The binding site on dCMP deaminase posed a problem of mixed chemistry. Aromatic and aliphatic side chains from its helices lay beside a strand and a flexible N-terminal segment, with several arginines around them. A binder had to cover the nonpolar surface while accommodating the charges at its margins. All structures and binding outcomes described here were computed, and none was measured.

Target sequence: MNKKLENRCSWQEYFMRLCETVAERGTCDRAYVGAIIVNSENRIVSTGYNGSISGDKHCSEVGHEMRDGHCIRTIHAEQNALYYCAKEGISVKDCSIYVTHFPCLNCTKAIIQAGIKHIYYRTGYRIDEYAIKLLQSSNVLYTKL

Starting 65-residue minibinder: GDEILEKNKKYGVWLVKRDDGEYQVRASMDKNKLDIESANIRLTMPDKELAEKIMKATIEFMEEN

The two are predicted to dock like this:
């Protein structure tokens, strides 16, 4: 019997379940988003959730700072995961990123420029069409789970 | 050294407190390798409550699959 038949279900579903768990730690009650960056050996190299920058107070403690209908106090889950790698000197080149929600345009640009090759997402709400064009032209794969 | 805070021997999942004060969930996706040294899942974070939630989610995932 080969090793694949004895393994649990796919790594992709496990990582998405962890993204959903990480999302529960979000500090902005307008969005609970989680992100996990995984390398080609299925090792998790970073996690992130929506939250204030280190040392700042959370939206749940002091309320939102609103601009054009959006809370601007928090950094998105994807960016927090990427910035952790930058801070710790961890390359994300050729990694995959798992996110609970399809990334916004700015996060899509960051993911592409960081060298990530595959985006896995659970929920796509009003996906930005220009983000899709950027992913396609950059040969970055995106897969709904 | 690292301190094992909790373990689930049935599914091979551990919660570890590292010397640096961070918490780590260790587990294996290979049901035939349930020892801590074989763990190919190693997720480190500063928040104990998140680590506990991730451990619980990992156990539940392995129980379902």
């Amino acid at each position: 019997m080969n090793k694949k038949l004895e393994n649990r279900c796919s790594w992709q579903e496990y990582f998405m379940r962890l993204c959903e768990t990480v999302a529960e730690r979000g500090t902005c009650d307008r969005a609970y988003v989680g992100a996990i960056i995984v390398n080609s050996e299925n090792r998790i190299v970073s996690t992130g959730y929506n939250g204030s920058i280190s040392g700042d107070k959370h939206c749940s403690e002091v309320g939102h700072e609103m601009r054009d209908g959006h809370c601007i106090r928090t950094i998105h889950a994807e960016q927090n995961a990427l910035y952790y790698c930058a801070k710790e000197g961890i390359s994300v080149k050729d990694c995959s990123i798992y996110v609970t929600h399809f990334p916004c345009l700015n996060c899509t640009k960051a993911i592409i420029q960081a060298g990530i090759k595959h985006i896995y997402y659970r929920t796509g709400y009003r996906i930005d069409e220009y983000a899709i064009k950027l992913l396609q032209s950059s040969n970055v794969l995106y897969t709904k789970l | 050294g690292d301190e094992i805070l909790e373990k689930n021997k049935k599914y091979g999942v551990w919660l570890v407190k590292r010397d640096d004060g961070e918490y780590q969930v260790r587990a294996s996706m290979d049901k035939n390798k349930l020892d801590i040294e074989s763990a190919n899942i190693r997720l480190t974070m500063p928040d104990k409550e998140l680590a506990e939630k991730i451990m619980k989610a990992t156990i539940e995932f392995m129980e379902e699959n």

In the starting model, the binder's M29 loop and fourth strand met target W11 and Y14, while its helix ran across target R17, T21, V22 and R25. Each mutant was compared with the template, meaning the best design up to that point. Edits always refer to binder residues.

## Mutant 1: K31R + I41F

K31R + I41F ranked lower than the starting design. Binder I41, on the fourth strand, had rested against target W11 and Y14, while loop residue K31 only grazed target E6 and R8. The mutant could not be placed reliably. A rigid phenyl ring may have fitted poorly beside the target's aromatics, but the arginine could also have contributed.

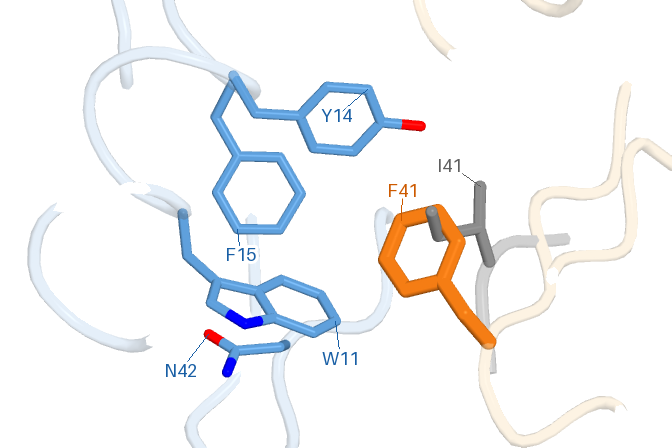
Edit I41F near target W11, Y14, F15 and N42, with the old side chain gray, the new one orange and target residues blue. Dashes in these pictures mark polar contacts in a single prediction; the description keeps to bonds found in a majority of the models.

## Mutant 2: L50R + E60S

The helix edits L50R + E60S came out behind in the prediction. Binder L50 had lain against target V22 and R25, and E60 had made marginal contact with target R17. No dependable binding geometry emerged. Arginine at 50 would replace a nonpolar contact with positive charge beside R25, a plausible penalty, although serine also removed an acid near R17.

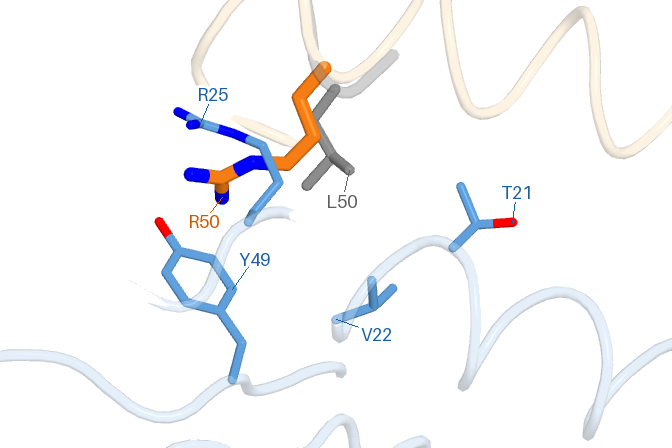
Edit L50R, laid onto the earlier design's pose, with target T21, V22, R25 and Y49.

## Mutant 3: N32D + D47S

N32D + D47S was predicted to be neutral, and the template was retained. Loop position 32 had no persistent target contact with either side chain. In another loop, serine gave up the salt bridge from binder D47 to target R25, but binder E49 formed one instead. This exchange of partners may explain why the ranking held.

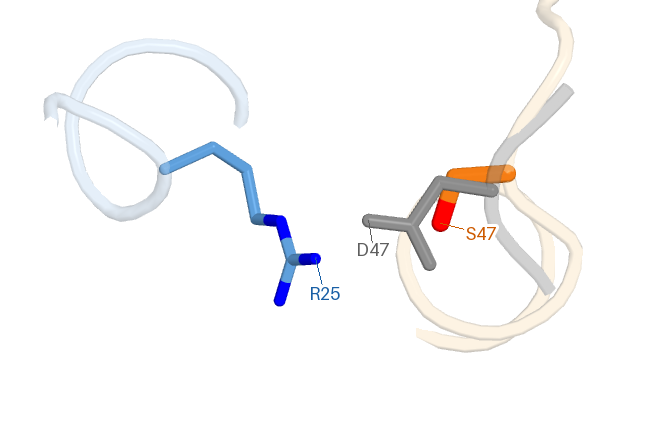
Edit D47S beside target R25.

## Mutant 4: S28Q + T58M

With S28Q + T58M, the design ranked far worse. Binder T58, in the helix, had both hydrogen-bonded to target Y14 and nestled against it, whereas S28, on the third strand, only brushed target R8. The mutant's placement was uncertain. Methionine is longer than threonine and lacks its hydroxyl, so disruption at Y14 seemed the likelier cause, though neither edit was tested alone.

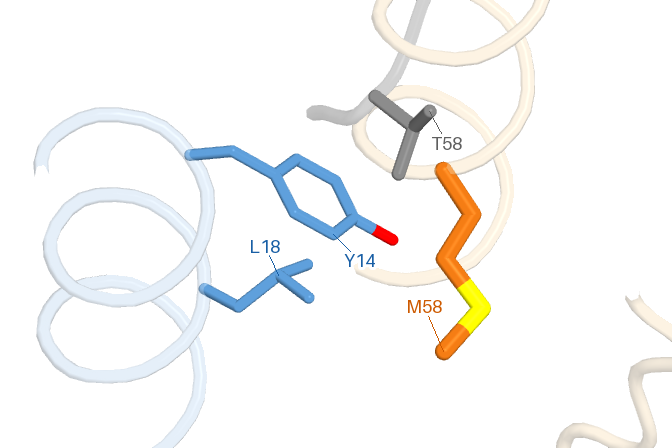
Edit T58M with target Y14 and L18.

## Mutant 5: F61I

The single edit F61I ranked higher and became the template. Phenylalanine at this helix position had contacted target C9, E13 and Y14, while isoleucine settled against Y14 and R17. Elsewhere, binder K31 gained a backbone-to-backbone hydrogen bond with target E6, and binder N65 reached target R8. The smaller, branched side chain perhaps let the binder seat more closely against the N-terminal segment.

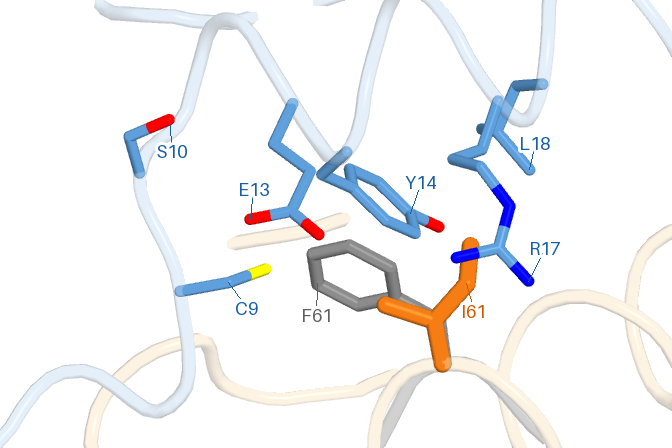
Edit F61I among target C9, S10, E13, Y14, R17 and L18.

## Mutant 6: E22K + N65Q

E22K + N65Q was computed to be favorable, and both edits were carried forward. At the binder's C-terminus, glutamine kept the contact with target R8 and added C9, consistent with its longer reach. Binder S28 gained a backbone hydrogen bond to R8, while binder N32 lost a hydrogen bond to target E6. Position 22, on the third strand, had no lasting contact before or after, so any contribution from its charge reversal was unexplained in this model.

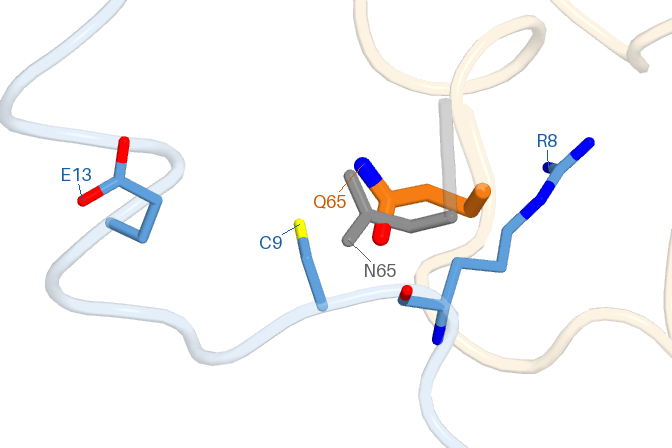
Edit N65Q near target R8, C9 and E13.

## Mutant 7: E49D + Q65E

The mutant carrying E49D + Q65E ranked worse. Helix position 49 remained at the fringe of target R25. Glutamate at 65 lost the contacts glutamine had made with target R8 and C9, and the hydrogen bond from binder S28 to R8 disappeared. Despite the nearby arginine, no salt bridge formed, suggesting that the more strongly hydrated carboxylate preferred solvent.

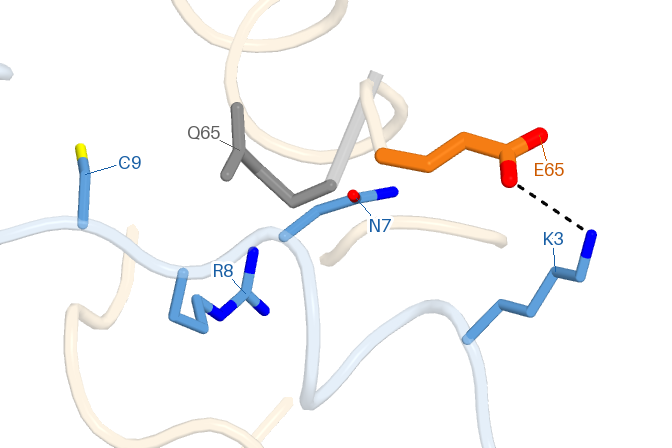
Edit Q65E with target K3, N7, R8 and C9.

## Mutant 8: L43G + E49K

L43G + E49K came out ahead in the prediction and supplied the next template. Binder L43, on the fourth strand, had contacted target Y14 and I44, but glycine retained only a slight touch on I44. Lysine at 49 stayed peripheral to target R25, and the S28 hydrogen bond to target R8 was lost. These contacts did not explain the gain. Removing the leucine might have eased crowding, but the two edits were not separated.

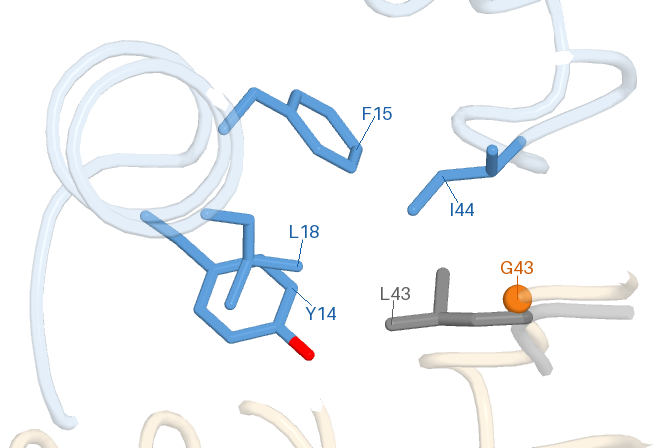
Edit L43G with target Y14, F15, L18 and I44.

## Mutant 9: N40I + Q65D

N40I + Q65D was predicted to be strongly deleterious. Isoleucine at strand position 40 kept asparagine's contact with target W11 and added M1, while aspartate at 65 lost target C9 and scarcely reached R8. The binder shifted, gaining backbone hydrogen bonds to target R43 and I44 but losing those from its own Y11 and M29 to target R8. The new strand contacts apparently did not compensate for release of the N-terminal segment.

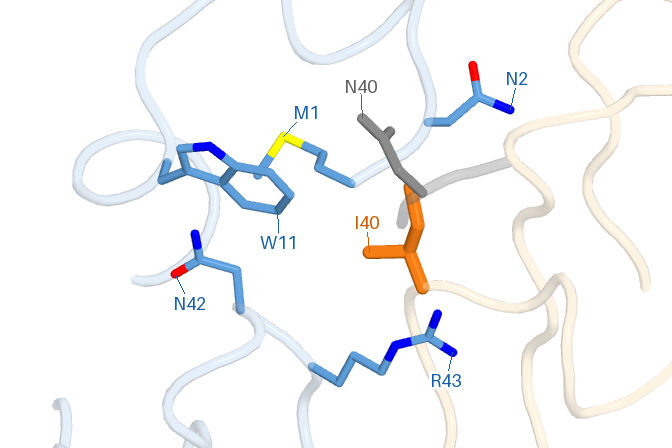
Edit N40I with target M1, N2, W11, N42 and R43.

## Mutant 10: Y11Q + P46Q

The ranking was essentially unchanged by Y11Q + P46Q, and neither loop edit was kept. Glutamine at binder position 11 preserved the backbone hydrogen bond to target R8 and added further hydrogen bonding to it. Glutamine at 46 lay against target Y84, as proline had. Both positions appeared tolerant, perhaps because their existing contacts did not require a particular side chain.

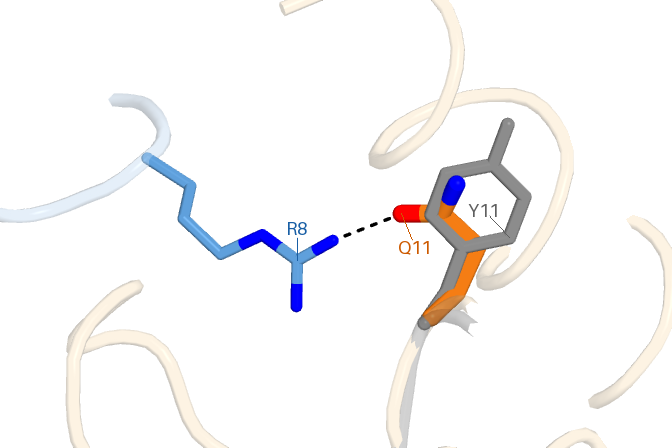
Edit Y11Q beside target R8.

## Mutant 11: M29L + E64M

M29L + E64M ranked much lower. Binder M29 had spanned target N7, C9, W11 and Y14 while its backbone bonded to that of R8. Binder E64, near the end of the helix, had formed a salt bridge with target R17, which methionine could not replace. The model found no well-defined pose, and either the reshaped loop residue or the missing charge could have been responsible.

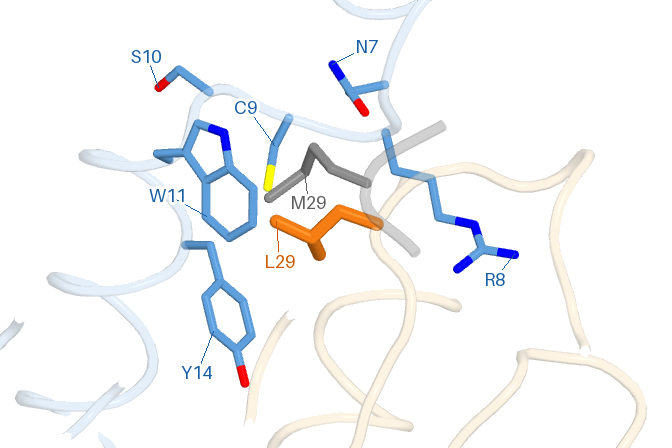
Edit M29L among target N7, R8, C9, S10, W11 and Y14.

## Mutant 12: K22I + M45S

The pair K22I + M45S came out far behind in the prediction. In the current template, binder K22 had acquired a hydrogen bond to target Y84 and a salt bridge with E88, while M45, on the fourth strand, only skimmed target T47. The mutant had no reliable placement. Isoleucine could make neither polar interaction, although shrinking M45 might also have disturbed the binder's own fold.

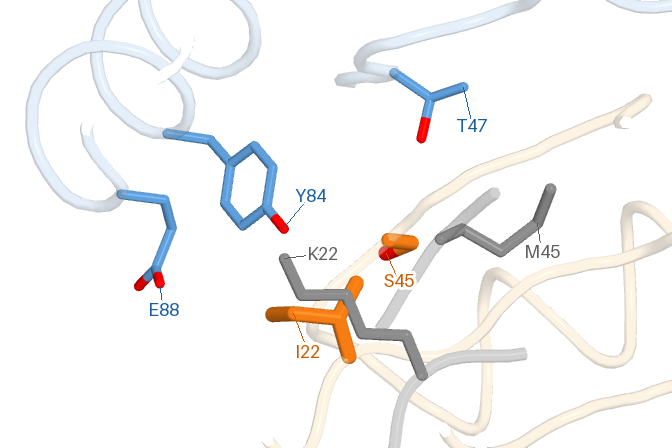
Edits K22I and M45S with target T47, Y84 and E88.

## Mutant 13: S28D + N40D

S28D + N40D was computed to be highly unfavorable. Aspartate at 28 made a backbone hydrogen bond to target R8, which serine had only grazed, and aspartate at 40 remained against target W11. Binder K53 also gained a salt bridge with target E24. The contacts thus gave no account of the decline, though partly burying a carboxylate against tryptophan could carry a desolvation cost.

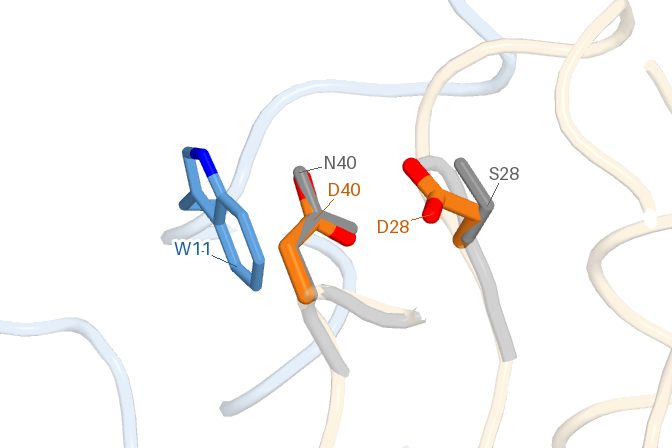
Edits N40D and S28D, with target W11.

## Mutant 14: N40D + I61M

N40D + I61M ranked far worse than the template. Binder N40 had contacted target W11, and I61 had fitted against target Y14 and R17, but the mutant's pose could not be established. Aspartate at 40 had now appeared in two large declines, which cast suspicion on it. The effect of a more flexible side chain at 61 remained unresolved.

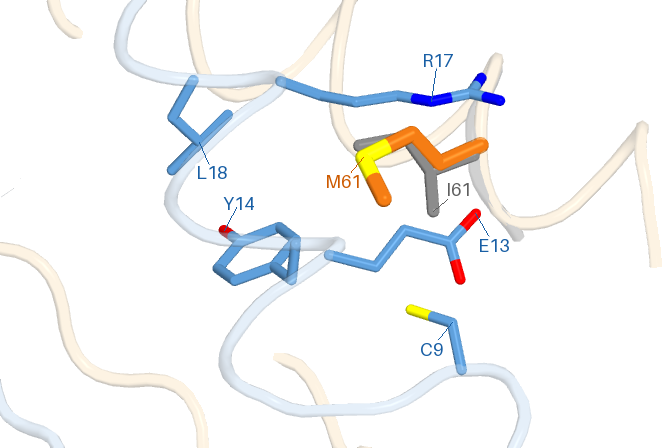
Edit I61M with target C9, E13, Y14, R17 and L18.

## Mutant 15: M29L

On its own, M29L was predicted to be strongly deleterious. Leucine kept the backbone bond to target R8 and the contacts with W11 and Y14, but lost N7 and C9. New interactions from binder S28 to target R8 and from binder K53 to target E24 did not offset the change. Methionine's long, unbranched chain probably fitted this space better, and this edit alone could account for the decline of mutant 11.

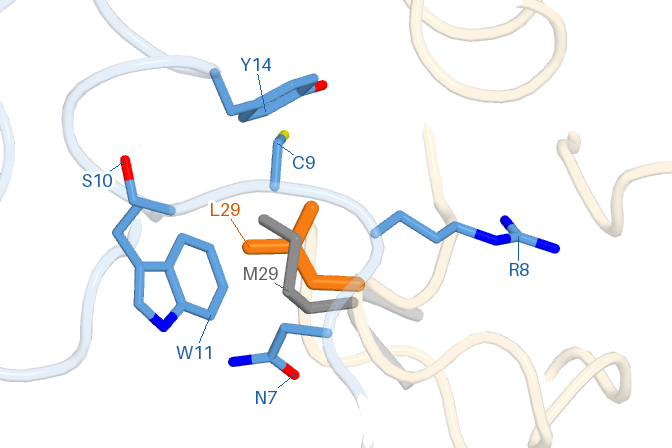
The single edit M29L with target N7, R8, C9, S10, W11 and Y14.

## Mutant 16: M29V + K49E

The combination M29V + K49E ranked much lower. Valine lost methionine's contacts and merely brushed target N2, while position 49 stayed marginal to target R25. The binder moved, bringing its R42 against target W11 and Y14 and breaking the backbone hydrogen bonds from binder Y11 to target R8 and from binder K31 to target E6. As with leucine, a shorter, branched residue seemed unsuited to position 29, although the charge reversal may have contributed.

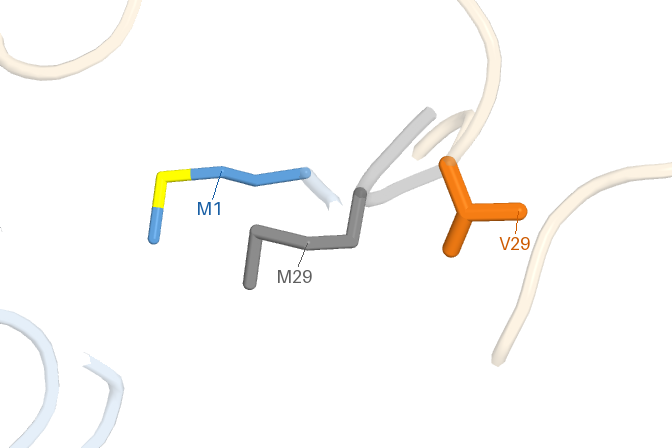
Edit M29V, with the old binder laid onto the new pose and target M1 drawn.

## Mutant 17: I41M + R42K

I41M + R42K ranked better, and both strand edits were kept. Methionine at 41 retained target W11 and Y14 and extended to F15. Lysine at 42 still lay against the like-charged target R43, but gained a backbone-to-backbone hydrogen bond with target I44. Binder M29 lost contact with target N7 and C9, so those contacts were evidently not indispensable. A flexible chain may have entered the aromatic cluster more readily than isoleucine or the phenylalanine of mutant 1, though the credit could not be divided between the edits.

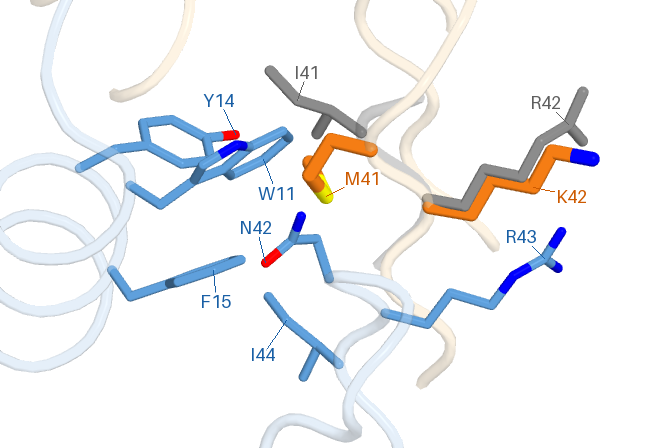
Edits I41M and R42K with target W11, Y14, F15, N42, R43 and I44.

## The resulting design

Mutant 17 was the best design overall, combining E22K + I41M + R42K + L43G + E49K + F61I + N65Q. It ranked far higher than the start, and its interface was predicted with confidence.

Final sequence: GDEILEKNKKYGVWLVKRDDGKYQVRASMDKNKLDIESANMKGTMPDKKLAEKIMKATIEIMEEQ

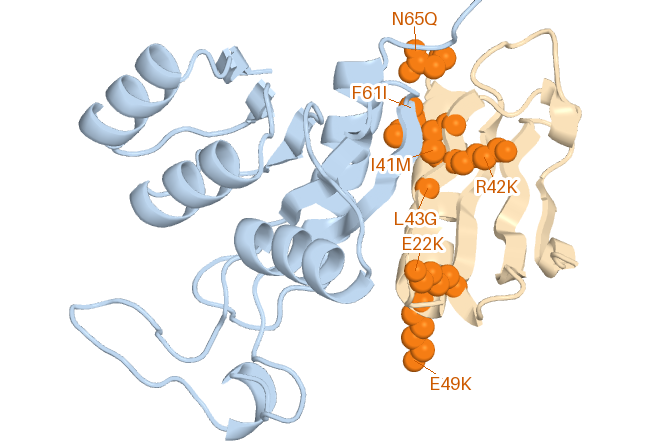
The final complex, with the target pale blue, the binder pale orange and side chains that differ from the start as orange spheres.

The predictions favored flexible, nonpolar side chains against the target's aromatic cluster, with binder M29 on W11 and Y14 and binder M41 also reaching F15. On the binder helix, they favored a compact isoleucine at 61 and retained the T58 hydroxyl for target Y14, with L50, I54 and A57 covering target L18, T21 and V22. Only the preferences for methionine over leucine at 29 and isoleucine over phenylalanine at 61 rested on single edits.

Around this core, binder positions 11 and 29 made backbone hydrogen bonds to target R8, and positions 42 and 44 to target I44, beside a glycine at 43. Salt bridges joined binder K22, D47 and E64 to target E88, R25 and R17, respectively, although D47 appeared replaceable when another acid took over. Neutral amides were favored at binder positions 40 and 65. On the evidence of mostly paired edits, the predictions argued against acids at either position, branched residues at 29, isoleucine at 22 or 40, phenylalanine at 41, arginine at 50 and methionine at 58.